# Mutating a minibinder against a Paenarthrobacter FDX-ACB domain

A tyrosine on one of the target's helices is the landmark of this binding site, its aromatic ring set among arginines, aspartates and leucines. The site spreads from the helices across a neighbouring sheet. The target is an FDX-ACB domain-containing protein from Paenarthrobacter, possibly a single domain of it, and its partner is a 90-residue minibinder.

Target sequence: MPSIRRDLSIVVAEDVDAELLGDRVRTVLAGRANDLESVELLALTTCNQLPAAARHRLRIRAGQANALIRLVLRPLGRTMTDSEANQIRDDVYLALHEGPVKDLIVK

Starting binder: MKIFYLKDPDGSGGVLRVEYKDITIIYDLDSGLINVESKDKKLEKKLKKSKIELNEKPEKLFVKLVKSVFKDKKLVKKMYEIARKEVEKQ

Structure prediction before any mutation:
Amino acid sequence: MPSIRRDLSIVVAEDVDAELLGDRVRTVLAGRANDLESVELLALTTCNQLPAAARHRLRIRAGQANALIRLVLRPLGRTMTDSEANQIRDDVYLALHEGPVKDLIVK
Amino acid sequence: MKIFYLKDPDGSGGVLRVEYKDITIIYDLDSGLINVESKDKKLEKKLKKSKIELNEKPEKLFVKLVKSVFKDKKLVKKMYEIARKEVEKQ
């Protein structure tokens, strides 16, 4: 079965690595983690390394970083639709994203 | 060429993915930064040297990167127009 790839950009603590992210993603997905082949950390950009416009847009603070991650999904014995893959991506984003934009939406 | 744009569910930004031949360009609209993957490691190193200028709009930085990769003005213009339209959608 071909893999399905979804990228997402989230604000996390700057000391995160791919192993920790993978563990957190699998926890969030629970039973759906069976469809997850891997979690890849494509880039980790700390607050100090981000362009000024991005720091303002993300409202990112010292001790945080922007992580670009890729979910590699490989459903076993079934077809996964684009809608299902997008939902998995959105669920992971909402569960792991530590940025203040999520706080604004809640408020 | 395949172009995928997935918005963040809270509306804060998103990720634009462009696949062409064996090259994948990922434009992170949240960070304003570009990540590039290719089986051609020489090309990958060249693209990483093309530093994103902090004071330019993300769309212009994307176009500059695509120009350096593809060297085809018609393709670059088409990719830019598609990417810009995808970013402007909600």

All structures and binding outcomes here are computed, and none has been measured in an assay. Each design mutates the running best, initially the starting binder, and is compared with it.

## V15Y and N35V

Binder Val15 rests against target Asp7 and Leu8, while binder Asn35 contacts target Leu68 and hydrogen bonds to the Leu42 backbone. The predicted binding outlook for V15Y with N35V is negative, and both are dropped. The binder can no longer be placed reliably. Crowding by tyrosine or loss of the hydrogen bond could be responsible.

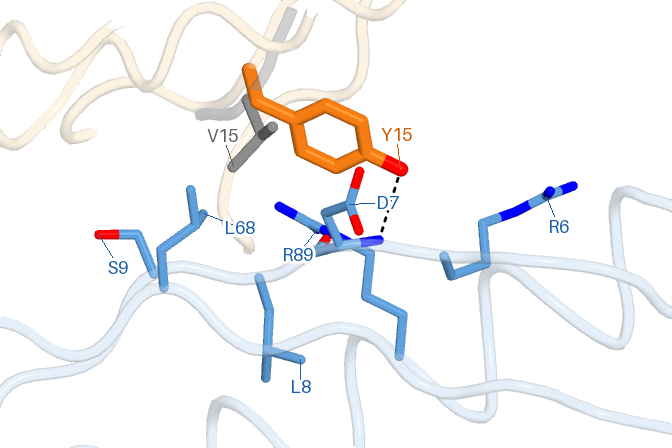
V15Y (old side chain gray, new orange) with target Arg6, Asp7, Leu8, Ser9, Leu68 and Arg89 in blue. The close-ups each come from a single predicted structure, whose polar contacts are dashed; the text goes by what most predictions agree on, which may be fewer bonds.

## D30N

Binder Asp30 hydrogen bonds to target Ser9, lies against Leu58 and meets Arg57 through its backbone. Once D30N is in the sequence, predicted affinity is essentially unchanged, and the running best stands. Asparagine keeps the same partners, now bonding to the Ser9 backbone, so the charge seems dispensable.

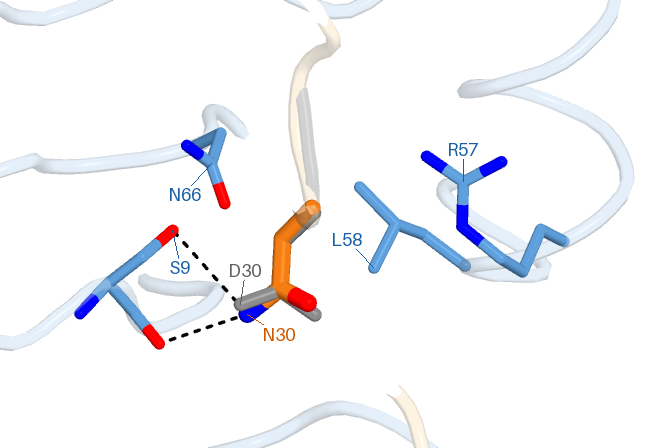
D30N with target Ser9, Arg57, Leu58 and Asn66.

## K7H and S31Q

Binder Lys7 forms a backbone hydrogen bond with target Arg89, and binder Ser31 grazes target Leu50, Pro51, Ala54, Arg57 and Asn66. The short version for K7H with S31Q is much worse predicted binding, and neither is kept. No dependable complex emerges. Glutamine may overfill the serine's space, though histidine could also contribute.

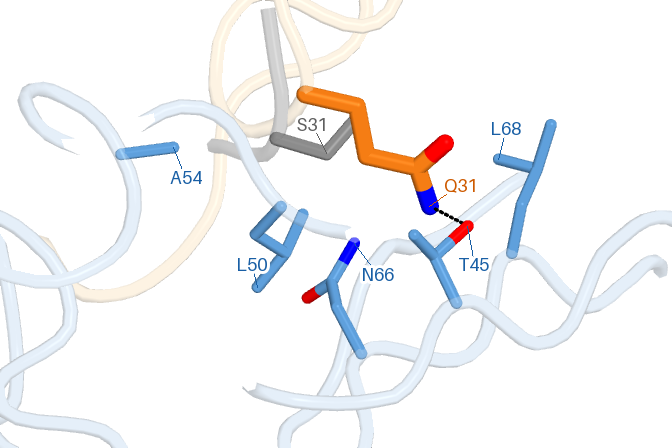
S31Q with target Thr45, Leu50, Ala54, Asn66 and Leu68.

## P9H

Binder Pro9, in a loop, nestles against target Asp90, Tyr93 and Leu94. Under P9H, predicted affinity goes down, so proline stays. Histidine only brushes target Ile105, and binder residues 6 to 8 lose their polar bonds to target Arg89. The rigid proline ring probably both fits the helix surface and positions the preceding backbone.

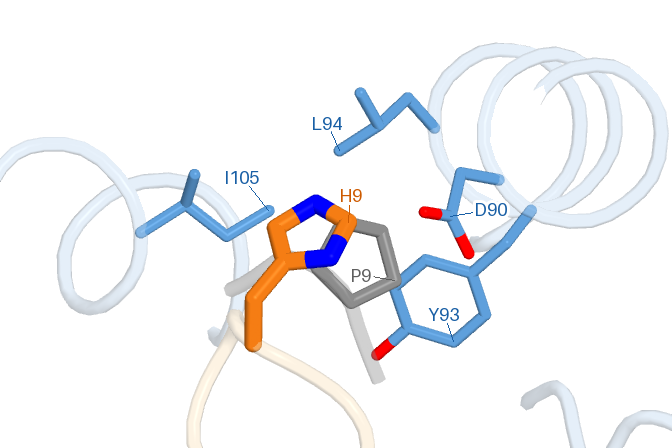
P9H with target Asp90, Tyr93, Leu94 and Ile105.

## S31Y

Binder Ser31, lightly touching target residues that include Ala54 and Asn66, is now mutated alone. S31Y is expected to weaken binding severely and is discarded. The binder's placement becomes uncertain, suggesting that the serine's faint contacts belong to a recess too tight for an aromatic ring.

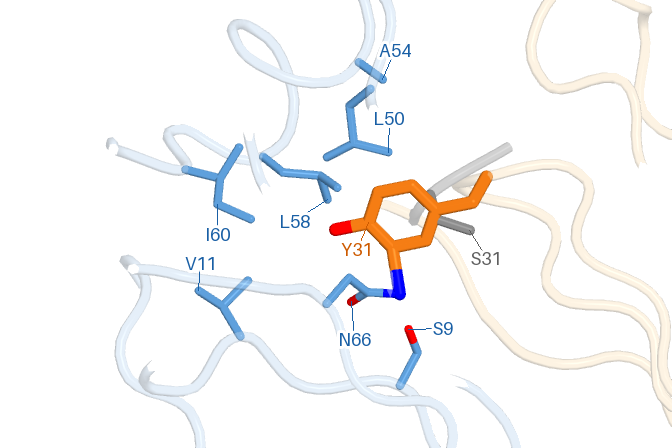
S31Y with target Ser9, Val11, Leu50, Ala54, Leu58, Ile60 and Asn66.

## V15M and S31L

These mutations enlarge binder Val15, against target Asp7 and Leu8, and binder Ser31, near target Asn66. The computed outlook for V15M with S31L is strongly negative, and the running best stands. Again no reliable arrangement is found. Polar, aromatic and aliphatic replacements at position 31 all accompany large losses, which points to size, although methionine may share the blame.

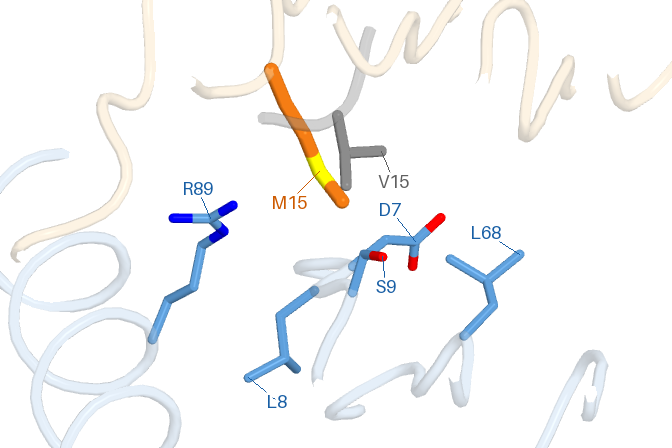
V15M with target Asp7, Leu8, Ser9, Leu68 and Arg89.

## D8N

Binder Asp8 forms a salt bridge with target Arg89 and leans on Tyr93. With D8N in place, predicted affinity is higher, giving a new running best. Asparagine keeps the Tyr93 contact without the salt bridge. Binder Asp10 and Ser12 lose their hydrogen bonds to that tyrosine, while Asp10 gains one to the target Lys102 backbone. Removing a charge may let this acidic loop settle more comfortably.

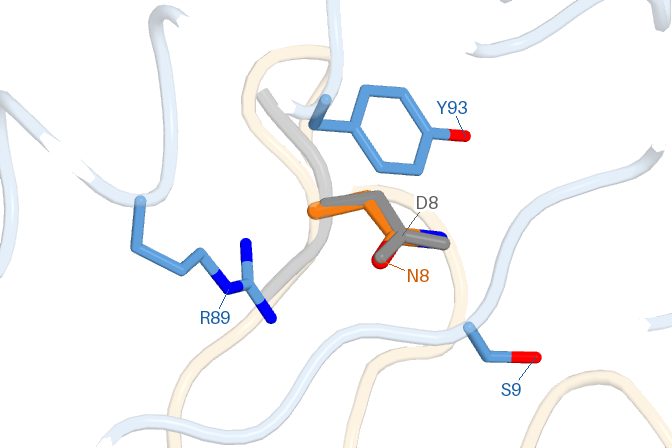
D8N with target Ser9, Arg89 and Tyr93.

## L6D, I26V and E81K

Binder Leu6 contacts target Asn86 and Arg89, binder Ile26 contacts target Leu68, and binder Glu81 has no lasting partner on the target. The design with L6D, I26V and E81K is predicted to bind better, and all three mutations are carried forward. Asp6 forms salt bridges with target Arg6 and Arg89 and hydrogen bonds to the Asp7 backbone. Val26 keeps its contact and Lys81 gains none. An acid between arginines is a plausible explanation, though its effect is not isolated.

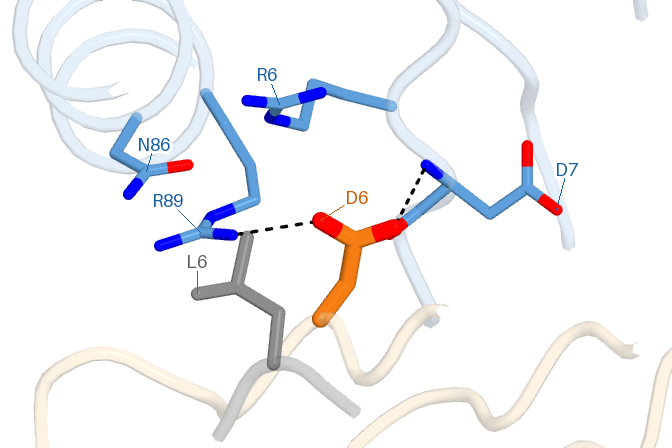
L6D with target Arg6, Asp7, Asn86 and Arg89.

## N8G and E19D

Binder Asn8 lies against target Tyr93, and binder Glu19 pairs with target Arg5. Under N8G and E19D, computed affinity falls, and both are dropped. Neither new residue holds a contact, and the loop loosens from target Leu94 and Val101. Glycine may leave it too flexible, while aspartate seems too short to reach the arginine.

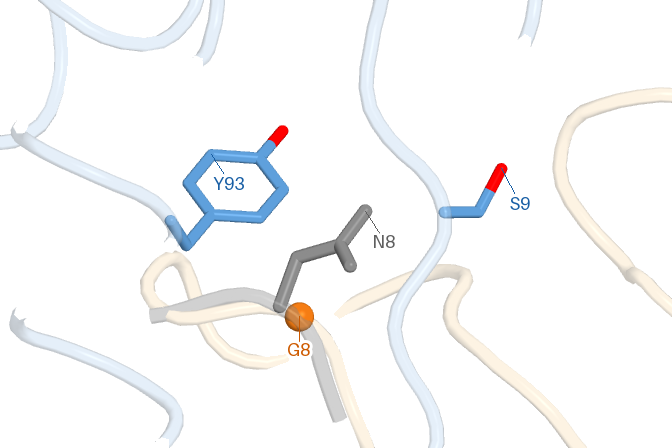
N8G with target Ser9 and Tyr93.

## G32D and S68L

Binder Gly32 skims target Arg57, and binder Ser68 sits on a helix with no regular target contact. G32D with S68L is expected to leave binding about as it is, so neither is adopted here. Asp32 gains a salt bridge to Arg57, but binder Asp30 slips off target Leu58. The new bridge may be worth little, or other changes may offset it.

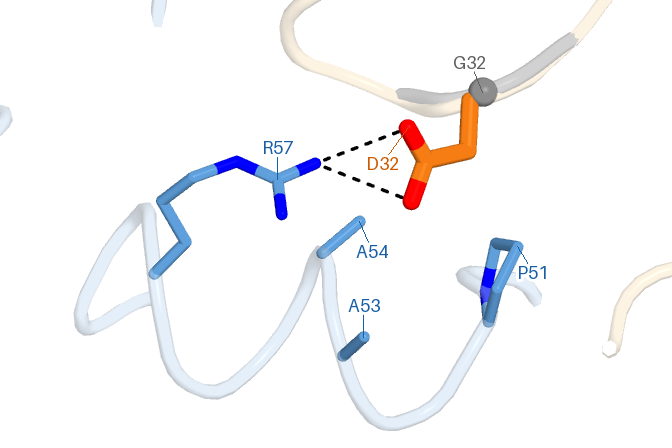
G32D with target Pro51, Ala53, Ala54 and Arg57.

## G32D, K51A and I52K

Binder Gly32, beside target Arg57, is now mutated with binder Lys51 and Ile52, helix residues that do not engage the target. The predicted outlook for G32D, K51A and I52K is positive, and this becomes the running best. Asp32 again pairs with Arg57 and also meets target Pro51 and Ala54. The helix mutations make no steady contacts, so any contribution is presumably indirect, and the aspartate cannot take sole credit.

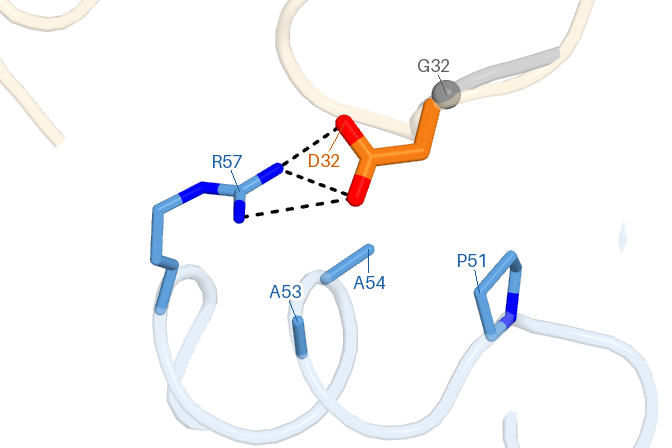
G32D with target Pro51, Ala53, Ala54 and Arg57.

## N35L and Y80E

Binder Asn35 by now only brushes target Ala43 and Leu68, and binder Tyr80 has no stable target contact. Once N35L and Y80E are in, predicted affinity is higher, and both are retained. Leu35 settles against target Leu42 and Leu68, while Glu80 stays unengaged. Leucine plausibly suits this nonpolar patch better than an amide, although the mutations are not separated.

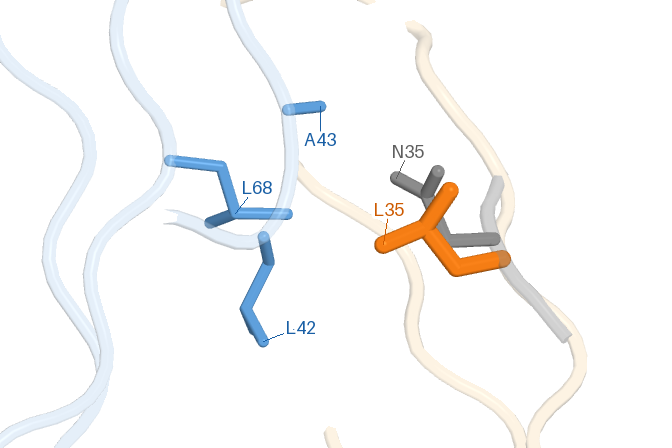
N35L with target Leu42, Ala43 and Leu68.

## E19R and E37R

Binder Glu19 and Glu37 form salt bridges with target Arg5 and Arg70, respectively. The short version for E19R with E37R is worse predicted binding, so the glutamates stay. Arg19 now sits near the like-charged Arg5, and Arg37 merely grazes target Leu42. Lost attraction and added repulsion are the likely causes.

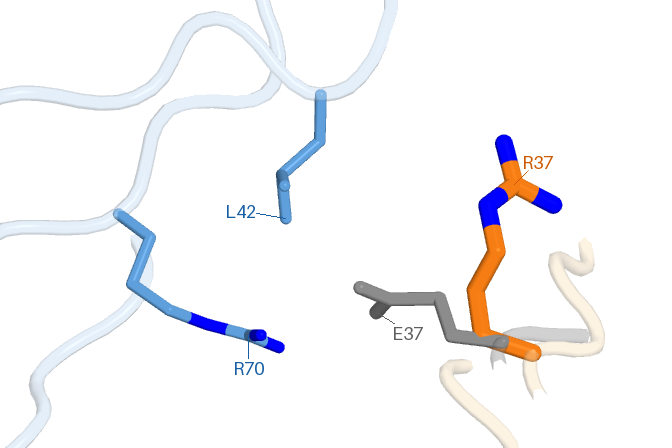
E37R with target Leu42 and Arg70.

## F4Q and L29F

Binder Phe4 has no steady target partner, and binder Leu29 bonds to target Arg57 through its backbone. Under F4Q and L29F, predicted affinity goes up, making a new running best. Gln4 hydrogen bonds to target Arg6, Phe29 keeps the backbone bond, and binder Asn8 gains a hydrogen bond to target Tyr93. Glutamine offers arginine an acceptor that phenylalanine lacks, but either mutation could drive the gain.

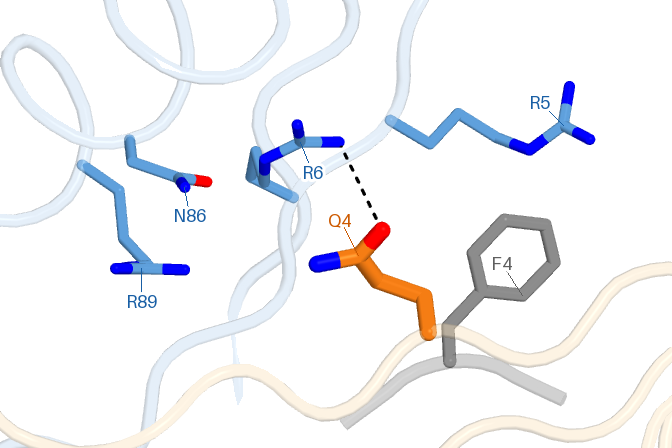
F4Q with target Arg5, Arg6, Asn86 and Arg89.

## S12D

Binder Ser12 makes glancing contact with target Tyr93 and Lys102. S12D is expected to make little difference to binding and is set aside. Aspartate rests against Lys102 without forming a salt bridge, while binder Asn8 loses its hydrogen bond to Tyr93. These changes may cancel.

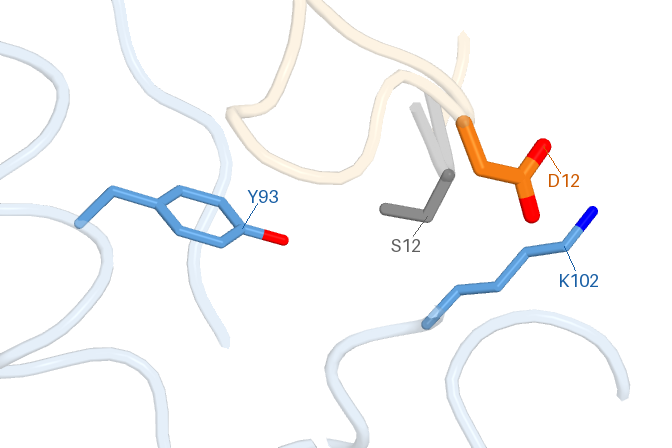
S12D with target Tyr93 and Lys102.

## K2Q and L33R

Binder Lys2 sits near the like-charged target Arg5, and binder Leu33 lightly touches target Ala43 and Leu68. The computed outlook for K2Q with L33R is neutral, leaving the running best in place. Gln2 hydrogen bonds to Arg5 and Arg33 to target Thr45, while binder Arg17 loses its packing against Arg5. The new bonds may be little better than those made with water.

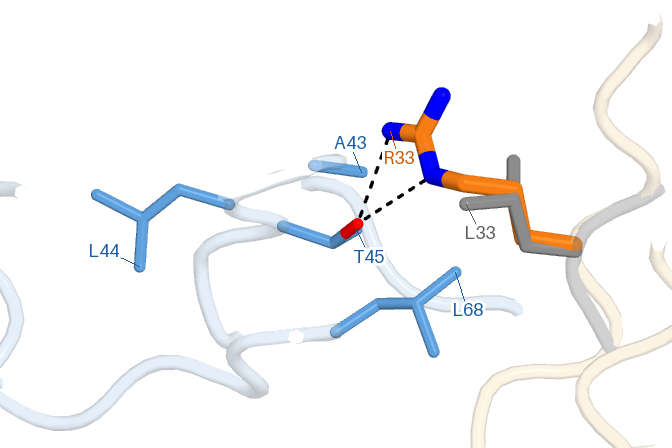
L33R with target Ala43, Leu44, Thr45 and Leu68.

## D10S, D30K and D32W

Binder Asp10 contacts target Val101 and Lys102, Asp30 contacts target Ser9 and Leu58, and Asp32 pairs with target Arg57. With D10S, D30K and D32W, predicted affinity is far lower, and none is kept. Ser10 loses Lys102, Lys30 leaves Ser9 and bonds to target Tyr93, and Trp32 lies against Ala53 and Arg57 with no salt bridge. Added bulk and a more positive charge probably suit this arginine-rich site poorly, though the individual costs are unknown.

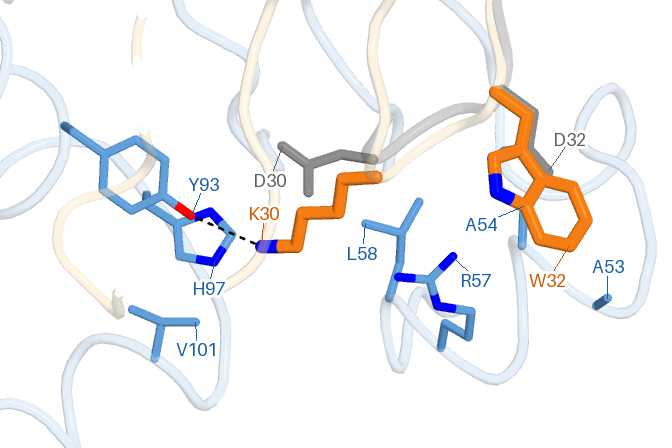
D30K and D32W with target Ala53, Ala54, Arg57, Leu58, Tyr93, His97 and Val101.

## P9F and D28M

Binder Pro9 sits against target Asp90, Tyr93 and Leu94, while binder Asp28 hydrogen bonds to target Ser9 and touches Leu68. The design with P9F and D28M is predicted to bind much worse and is discarded. Both new residues keep their neighbours, but the Ser9 hydrogen bond disappears, as does that from binder Asn8 to Tyr93. Losing proline's rigidity, as with P9H, may compound the loss of these polar anchors.

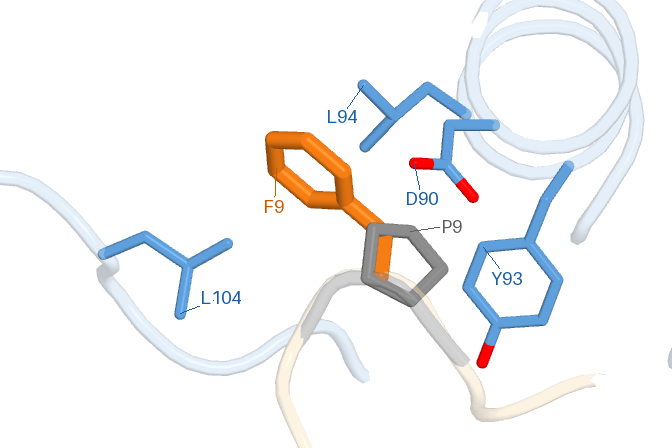
P9F with target Asp90, Tyr93, Leu94 and Leu104.

## D6Y, D32G and K39S

Binder Asp6 bridges target Arg6 and Arg89, binder Asp32 pairs with target Arg57, and binder Lys39 has no lasting target contact. Under D6Y, D32G and K39S, computed affinity drops sharply, and the running best stands. Tyr6 still touches and hydrogen bonds to both its arginines, while Gly32 and Ser39 engage nothing. Binder Gln4 also loses target Arg6. The vanished salt bridges are the likeliest cause, though no single mutation is isolated.

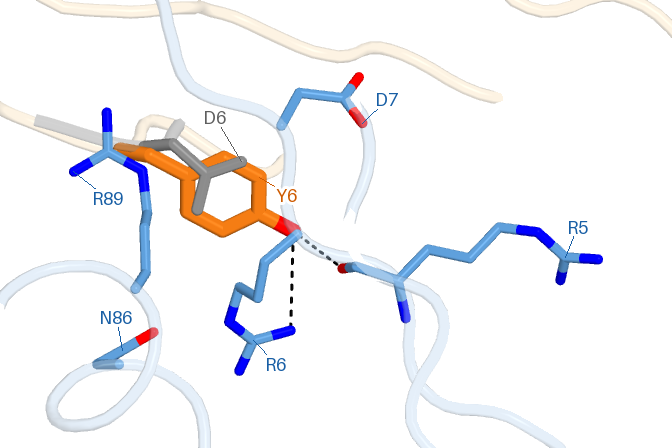
D6Y with target Arg5, Arg6, Asp7, Asn86 and Arg89.

## The final design

The best design overall is the one completed by F4Q and L29F. It also carries L6D, D8N, I26V, G32D, N35L, K51A, I52K, Y80E and E81K. It is predicted to bind far better than the start, with a confidently modelled interface.

Final binder: MKIQYDKNPDGSGGVLRVEYKDITIVYDFDSDLILVESKDKKLEKKLKKSAKELNEKPEKLFVKLVKSVFKDKKLVKKMEKIARKEVEKQ

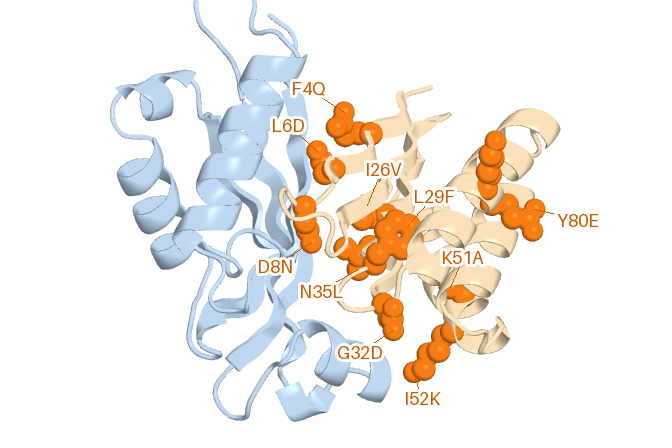
The final complex, with the target pale blue, the binder pale orange and side chains that differ from the start as orange spheres.

## What the target asks of a binder

The predictions favor acidic side chains facing the target's arginines: binder Asp6 between Arg6 and Arg89, Glu19 at Arg5, Glu37 at Arg70 and, less certainly, Asp32 at Arg57. Binder Gln4 adds a hydrogen bond to target Arg6, and binder Arg17 pairs with target Asp7. Acid is not favored everywhere, since asparagine is predicted to outperform aspartate at binder position 8 and to match it at position 30.

Around target Tyr93, the preferred loop has Asn8 hydrogen bonding to the tyrosine, Pro9 resting against it and Asp10 reaching the target Lys102 backbone. On the sheet, the predictions favor nonpolar Val15 and Leu35 around target Leu68, with binder Asp28 bonding to target Ser9. Binder position 31 appears to need a side chain as small as serine.

The clearest changes to avoid are bulk at position 31 and replacement of Pro9, each predicted to be unfavorable even as a lone mutation. Evidence from combined mutations also argues against enlarging Val15, and against shortening, removing or reversing the acids that meet the target's arginines.